Side-chain swaps in a nanobody against a bacterial DNA polymerase beta domain protein

The target was a region of a bacterial DNA polymerase beta domain protein: MQSTDKLLKTLQDFKQKHAQEYGLLEIGLFGSVARGELKESSDVDVVIRIERPDLFLLAGLKSELEEVLQCPVDIVTYRENMNPFLKRRIDKEALYA

The starting nanobody, numbered sequentially rather than by an antibody scheme, was: QVQLVESGGGLVQAGGSLRLSCAASGFSFRESVTYWYRQAPGKEREWVAAIDNYKGETRYADSVKGRFTISRDNAKNTVYLQMNSLKPEDTAVYYCNVAFLREDGRLVQYWGQGTQVTVSA

A model of the two together, with the target as the first chain:
Amino acid sequence: MQSTDKLLKTLQDFKQKHAQEYGLLEIGLFGSVARGELKESSDVDVVIRIERPDLFLLAGLKSELEEVLQCPVDIVTYRENMNPFLKRRIDKEALYA
Amino acid sequence: QVQLVESGGGLVQAGGSLRLSCAASGFSFRESVTYWYRQAPGKEREWVAAIDNYKGETRYADSVKGRFTISRDNAKNTVYLQMNSLKPEDTAVYYCNVAFLREDGRLVQYWGQGTQVTVSA
């Protein structure tokens, strides 16, 4: 697994190339990768904010992120009415590209 | 809890037709997208068709456009792939895949076990 800094740089490049295509407003890392706790966990937690959620776009986004990051990706869409424990964790620890 | 049950595969002669089904349970089917993929021996898995189960919007790979039709029946939580004018190159294991958002905003995807389609010359 790449370092947190390298993952963020990859996300920044991805955002610059693809933001308009996906309506992507923000993209960031959270969870163990954002905390610097790179362990045997293979999944990277990615939070996104998107103008108009569209499942066709979201599934494509997940696939492209897994390709550029070279690891499994869990995508969470940020919303005001999301699970409050997850929201608080993302608000506290997310590293945005 | 999520279950996808594929059916309808089989052996058919070139020019024939088959209808695949993907029956789903354990999630909000109406707020999901269903994909069909296929994988031929020795090749990478490739996307075939997709339907947004809420809006009914469909998309197709160029290789199947005009021959395959994806549809859904929201009352039965089932997606169909009608395959007409089948060719030997359509021979593959066909997989359904469903994508949806959980209440916490997490995007999840599930795969079926696959159903074999064999088209003889």

Every structure and every effect on binding described here was computed, not measured.

Round 1 changed the binder's leucine 101 to glycine in CDR3. The starting design, which served as the first reference, could not be placed reliably on the target, so Leu101 had no known partners. Predicted affinity after the swap was reduced, and it was dropped. The variant's placement was also uncertain, leaving no contacts to explain the loss.

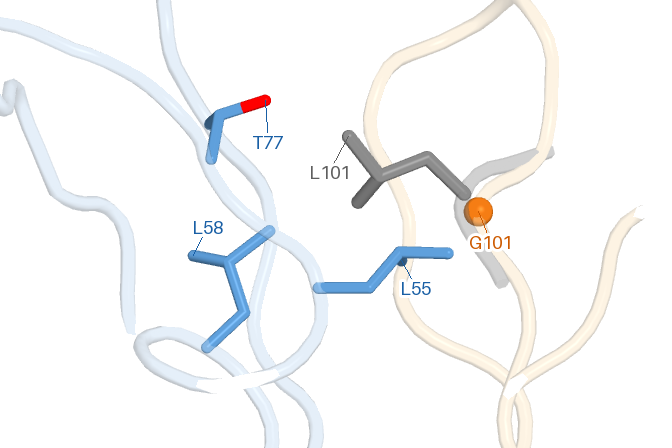
Leucine 101 to glycine, with the old side chain in gray, the new residue in orange and target Leu55, Leu58 and Thr77 in blue. Only one of the repeated predictions is pictured each time, with dashes for its possible hydrogen bonds; the description keeps to bonds found in a majority of the models.

Round 2 swapped glutamate 103 to threonine and glycine 105 to glutamate, both in CDR3 and neither with known contacts. Modelled binding moved neither clearly up nor down, and the reference stayed. Shifting the negative charge along the loop did not produce a dependable pose.

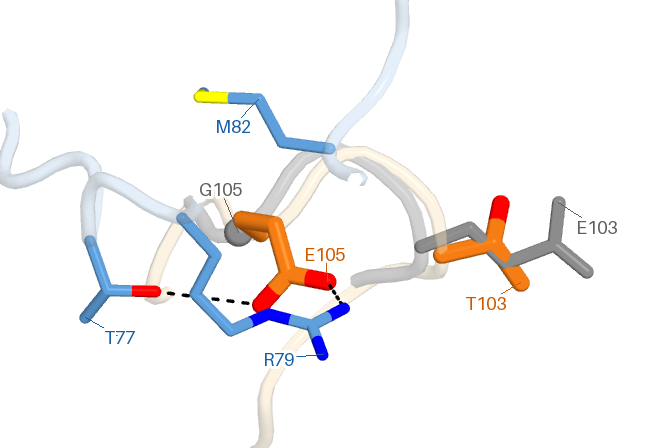
Glycine 105 to glutamate and glutamate 103 to threonine, with target Thr77, Arg79 and Met82.

Round 3 changed arginine 59 to asparagine in CDR2 and leucine 107 to isoleucine in CDR3, again with no established partners. Predicted engagement of the target waned, and neither swap was kept. With the complex still unresolved, the lost charge and the altered branching were both possible causes.

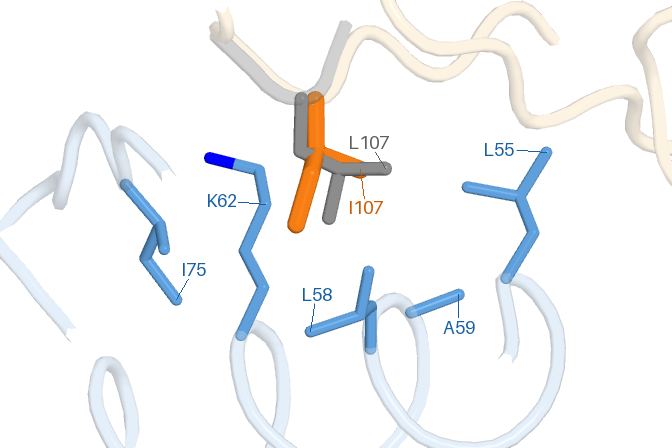
Leucine 107 to isoleucine, with target Leu58, Lys62 and Ile75.

Round 4 made three swaps at CDR3 positions of unknown contact: glycine 105 to asparagine, leucine 107 to valine and glutamine 109 to phenylalanine. Computed affinity was reduced, and the reference held. No trustworthy interface emerged to show which swap was responsible.

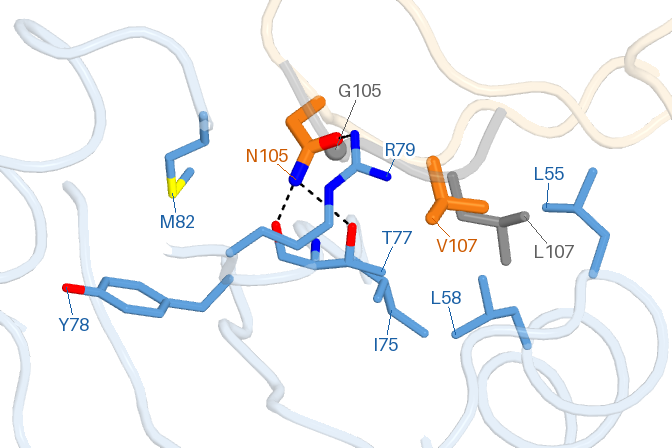
Leucine 107 to valine and glycine 105 to asparagine, with target Leu58, Ile75 and Thr77.

Round 5 swapped valine 33 to leucine in CDR1, along with lysine 55 to glycine and glutamate 57 to aspartate in CDR2. What the old residues touched was unknown. Per the model, binding moved downward, so the set was discarded. The pose remained too doubtful to suggest a reason.

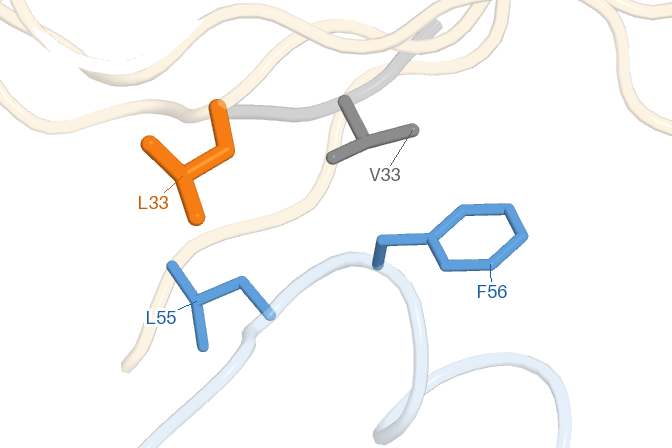
Valine 33 to leucine, with target Leu55 and Phe56.

Round 6 combined valine 33 to leucine and lysine 55 to glycine with leucine 101 to isoleucine, one swap in each loop of the still unplaced reference. Modelled engagement waned, and nothing was carried forward. This variant also lacked reliable contacts, and its swaps could not be judged separately.

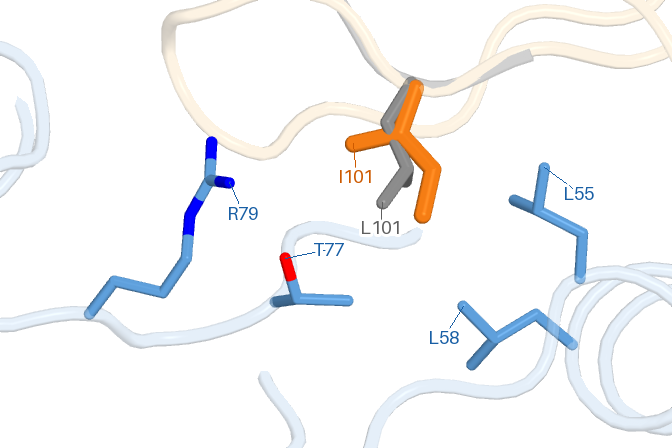
Leucine 101 to isoleucine, with target Leu55, Leu58, Thr77 and Arg79.

Round 7 changed arginine 106 to asparagine in CDR3, where the arginine's partners were undetermined. Expected affinity was reduced, and Arg106 stayed. Its length or charge may have been useful, but there was no credible pose to check this against.

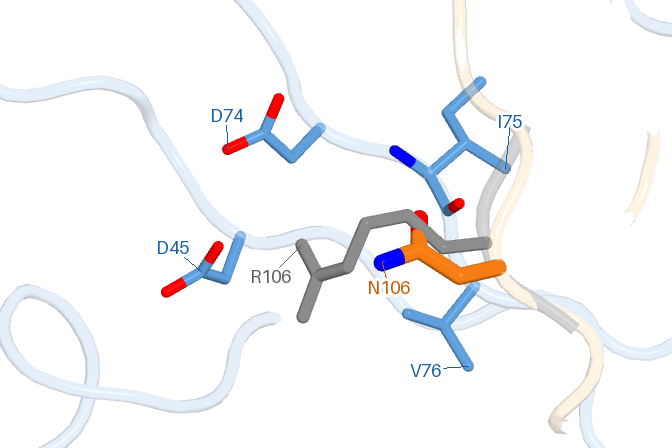
Arginine 106 to asparagine, with target Asp45, Asp74, Ile75 and Val76.

Round 8 swapped arginine 30 to serine in CDR1 and alanine 99 to phenylalanine in CDR3, neither with assignable contacts. Predicted binding moved sharply upward, and the variant became the reference. The nanobody now had a well-defined position, with Phe99 lying against the target's helical residues Ala59 and Lys62, while Ser30 made no lasting contact. The ring plausibly covered nonpolar surface that alanine could not reach, although the paired swaps left the credit unassigned.

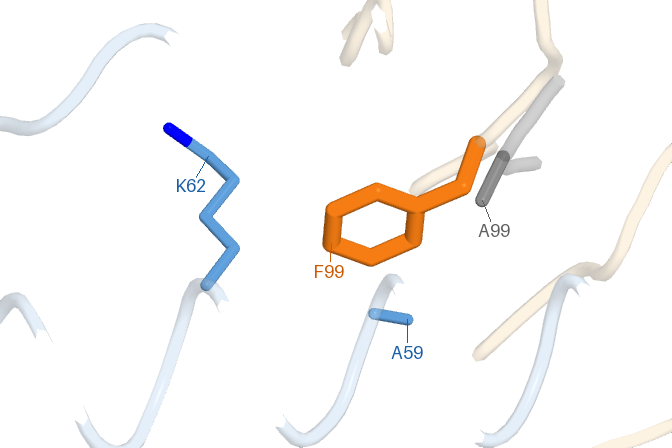
Alanine 99 to phenylalanine, with target Ala59 and Lys62.

Round 9 changed serine 32 to lysine in CDR1, where the serine only grazed target Leu55. Computed engagement waned, and the serine was retained. Lys32 made the same marginal contact, and binder Leu101 picked up target Thr77. A charge beside a hydrophobic leucine, with no partner to offset it, may have been the cost.

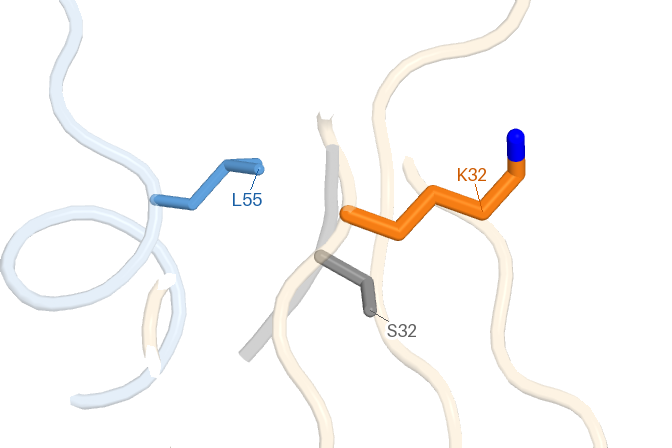
Serine 32 to lysine, with target Leu55.

Round 10 swapped phenylalanine 100 to tryptophan in CDR3. The phenylalanine had just brushed target Leu55. Predicted affinity improved, and this design became the reference. Trp100 had no consistent target contact, but binder Leu101 shifted from target Leu58 to Leu55, and binder Glu57 came near the similarly charged target Asp54. These contacts did not readily explain the gain, which may have come indirectly through the shape of the loop.

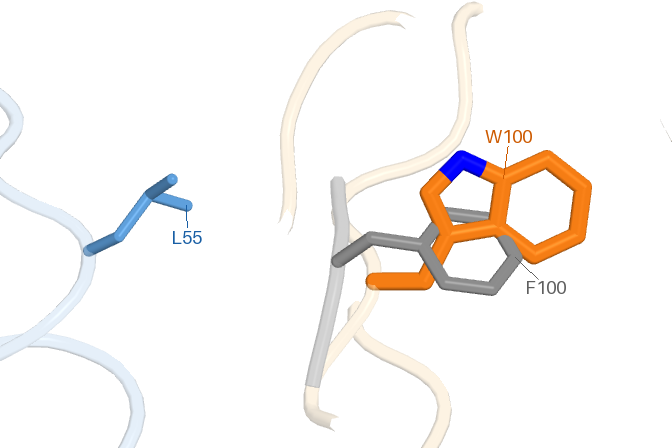
Phenylalanine 100 to tryptophan, with target Leu55.

Round 11 changed glutamine 109 to lysine in CDR3, where the glutamine rested against target Lys62. Per the model, binding moved neither up nor down to any real extent, and the swap was not kept. Lys109 formed a salt bridge with target Glu66, and binder Arg106 formed another with target Asp45. Surface charge pairs often barely repay the water they displace, which may be why these added so little.

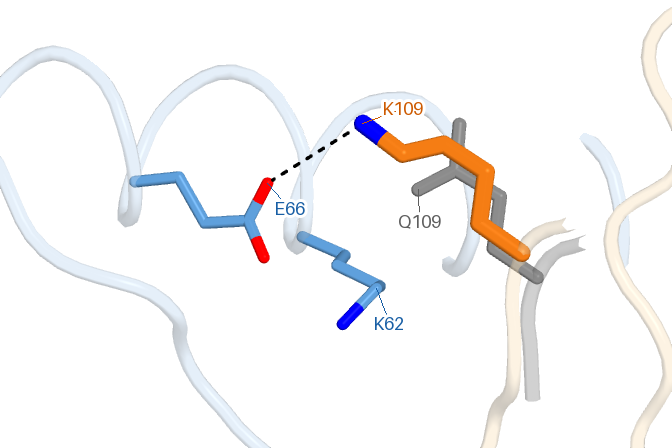
Glutamine 109 to lysine, with target Lys62 and Glu66.

Round 12 swapped phenylalanine 99 to tyrosine, adding a hydroxyl to the ring that lay on target Ala59 and Lys62. Predicted engagement persisted essentially unchanged, and Phe99 remained. Tyr99 kept both contacts, while binder Leu101 gained one with target Arg79. The shared ring apparently did the work, with the hydroxyl merely tolerated.

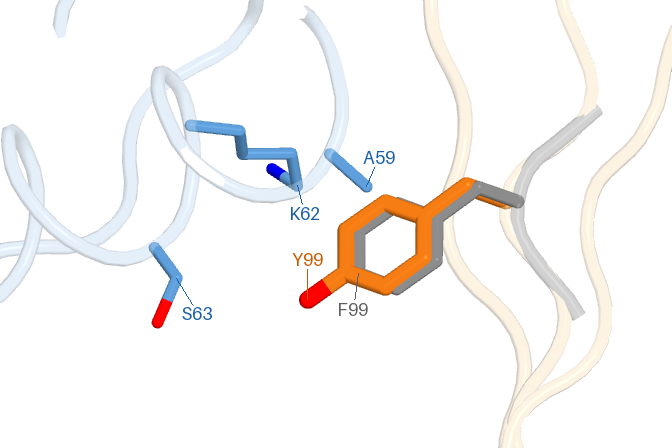
Phenylalanine 99 to tyrosine, with target Ala59, Lys62 and Ser63.

Round 13 changed valine 33 to tyrosine in CDR1. The valine sat against Leu55 and Phe56 on the target helix. Modelled affinity was greatly reduced, and the swap was rejected. The nanobody could no longer be placed with confidence, suggesting that this hydrophobic spot had no room for a large ring with a polar tip.

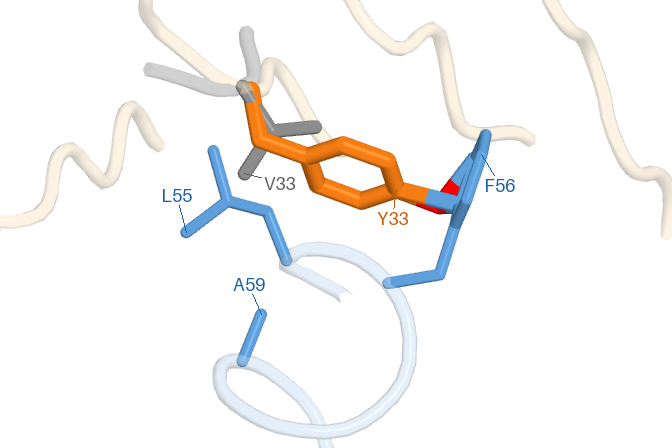
Valine 33 to tyrosine, with target Leu55, Phe56 and Ala59.

Round 14 swapped aspartate 104 to histidine in CDR3, where the aspartate lightly touched target Val76, Met82, Asn83 and Leu86. Computed binding moved downward, and Asp104 stayed. His104 leaned on target Asn83, and binder Leu101 regained target Leu58. The added packing did not account for the decline, though a small, charged hydrogen-bond acceptor may have suited this site better than a ring.

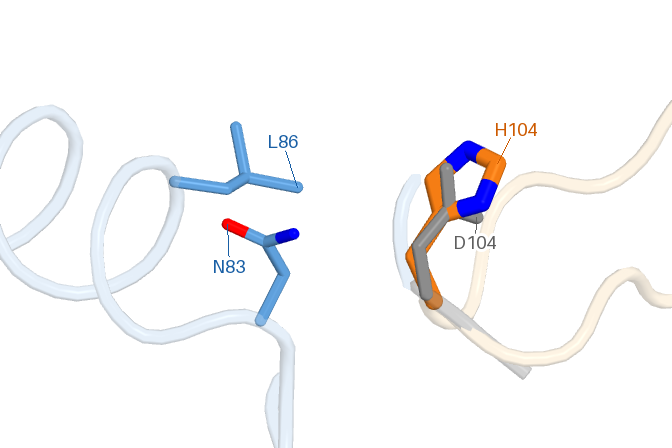
Aspartate 104 to histidine, with target Asn83 and Leu86.

Round 15 changed glutamate 31 to methionine in CDR1 and phenylalanine 99 to isoleucine in CDR3. Glu31 had skimmed target Leu55, and Phe99 had covered target Ala59 and Lys62. Expected engagement stayed about the same, so the reference stood. Met31 remained peripheral, and Ile99 touched only target Ala59. Unless the swaps offset each other, position 99 seemed to need hydrophobic bulk more than an aromatic ring.

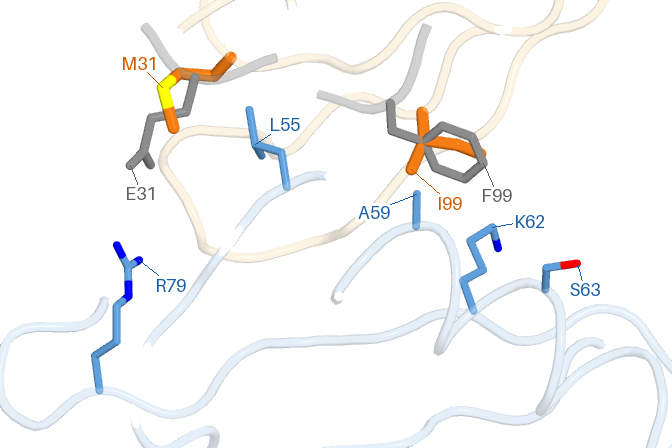
Phenylalanine 99 to isoleucine and glutamate 31 to methionine, with target Leu55, Ala59 and Lys62.

Round 16 swapped aspartate 52 to arginine in CDR2 and phenylalanine 99 to histidine. Asp52 had lain against target Leu55 and Phe56, and Phe99 against target Ala59 and Lys62. Predicted affinity was severely reduced, and both swaps were dropped. No reliable pose survived. A long arginine could have crowded the helix, and histidine offered a more polar surface than phenylalanine, so either or both may have been responsible.

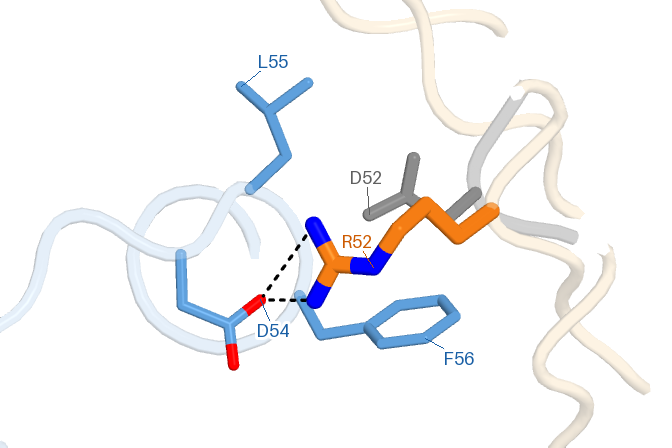
Aspartate 52 to arginine, with target Asp54, Leu55 and Phe56.

Round 17 changed glutamate 31 to arginine and valine 33 to leucine in CDR1, and arginine 102 to aspartate in CDR3. Glu31 had scarcely reached target Leu55, Val33 had pressed on target Leu55 and Phe56, and Arg102 had shared a backbone hydrogen bond with target Arg79. Per the model, binding moved strongly upward, and all three swaps entered the reference.

Arg31 stayed marginal, Leu33 kept both hydrophobic partners, and Asp102 had no stable contact. Binder Leu101 traded target Leu55 for Leu58, binder Asp104 settled against target Leu86, and binder Tyr35 left target Ala59. Leucine may have filled the space better than valine without tyrosine's bulk, but the two charge reversals could equally have mattered. Leu33 had also appeared in two losing combinations before the pose was defined, so any benefit from it probably depended on context.

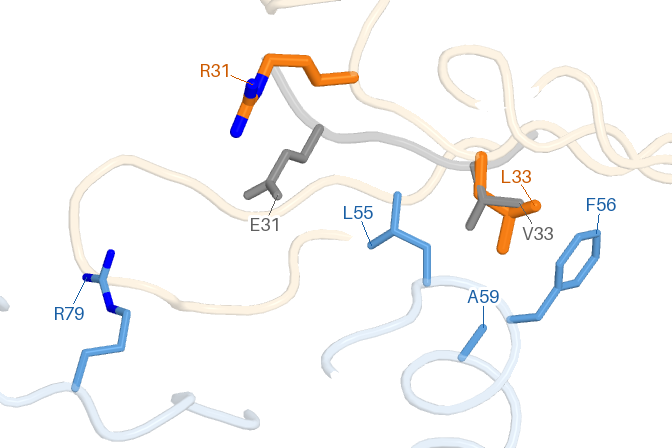
Valine 33 to leucine and glutamate 31 to arginine, with target Leu55, Phe56, Ala59 and Arg79.

Round 18 swapped aspartate 52 to asparagine, lysine 55 to glycine and leucine 101 to isoleucine. In the binder's CDR2, Asp52 had touched target Phe56 and Lys55 had formed a salt bridge with target Asp54, while in CDR3 Leu101 had rested on target Leu58. Predicted engagement waned steeply, and the reference was kept.

Asn52 still met target Phe56, but Gly55 lost the bridge and made no steady contact. Ile101 reached target Leu55 and Leu58, binder Leu107 gained packing against target Ile75, and binder Tyr35 moved from target Phe56 to Ala59. The missing salt bridge was a plausible cause, since every variant carrying Gly55 fared worse, but that swap was never tested alone.

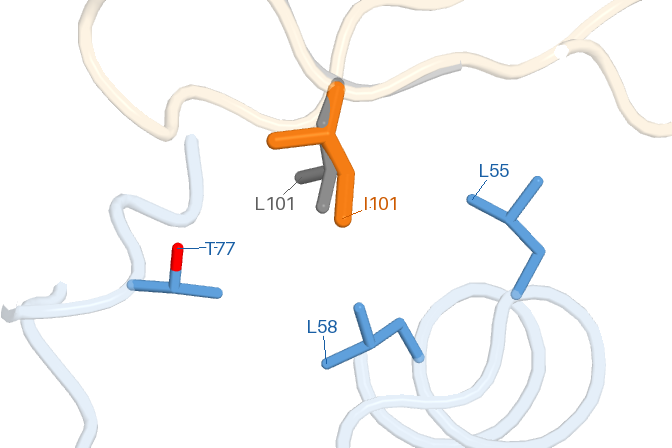
Leucine 101 to isoleucine, with target Leu55, Leu58 and Thr77.

Round 19 changed phenylalanine 99 to glutamate. In this reference the ring sat on target Ala59. Computed affinity was greatly reduced, and Phe99 was retained. Glu99 made only glancing contact with target Leu55, Ala59 and Lys62. Binder Tyr35 lost target Phe56, binder Gln109 lost target Lys62, and binder Arg106 approached the likewise positive target Arg89. A carboxylate was probably costly to bury against this nonpolar patch, and the surrounding contacts seemed to loosen with it.

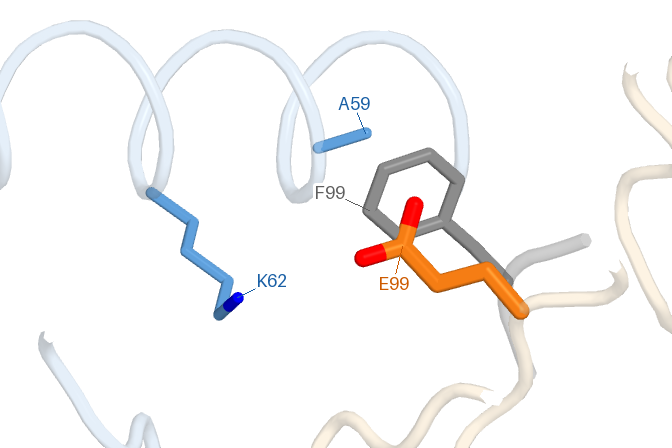
Phenylalanine 99 to glutamate, with target Ala59 and Lys62.

The best design overall was the reference from round 17: QVQLVESGGGLVQAGGSLRLSCAASGFSFSRSLTYWYRQAPGKEREWVAAIDNYKGETRYADSVKGRFTISRDNAKNTVYLQMNSLKPEDTAVYYCNVFWLDEDGRLVQYWGQGTQVTVSA

It differed from the start by Ser30, Arg31, Leu33, Phe99, Trp100 and Asp102, and was predicted to bind far better, through a confidently modelled interface.

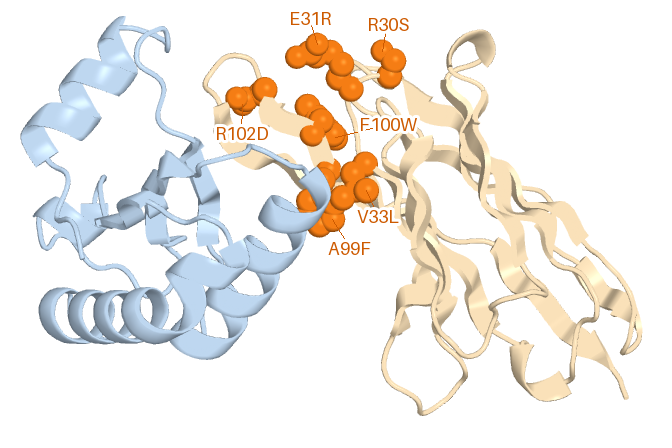
The whole final complex, with the target in pale blue, the binder in pale orange and side chains that differ from the start as orange spheres.

Taken together, the predictions favored a binder that covered the target's helical patch of Leu55, Phe56, Leu58 and Ala59 with well-fitted hydrophobic side chains. That meant a medium aliphatic residue at binder position 33, a bulky, largely nonpolar one at 99, and leucines at 101 and 107. Binder Tyr35, Ala50, Asp52, Glu57 and Arg59 completed the surround of target Phe56, and Gln109 lay against target Lys62. Tryptophan was preferred at binder position 100 despite having no regular partner.

Around that patch, the predictions favored keeping the polar contacts: binder Lys55 with target Asp54, and binder Asp104 hydrogen-bonded to target Asn83. CDR3 also ran along a target strand, where binder Gly105 and Leu107 made backbone-to-backbone hydrogen bonds with target Thr77 and Ile75, respectively, and binder Arg106 rested on target Val76. Binder Glu103 added a backbone hydrogen bond with target Arg79. The predictions disfavored tyrosine at binder position 33, a negative charge at 99, lysine at 32 and histidine at 104. Less certainly, they also argued against shortening the binder's Lys55, Leu101 or Arg106, or replacing its Asp52.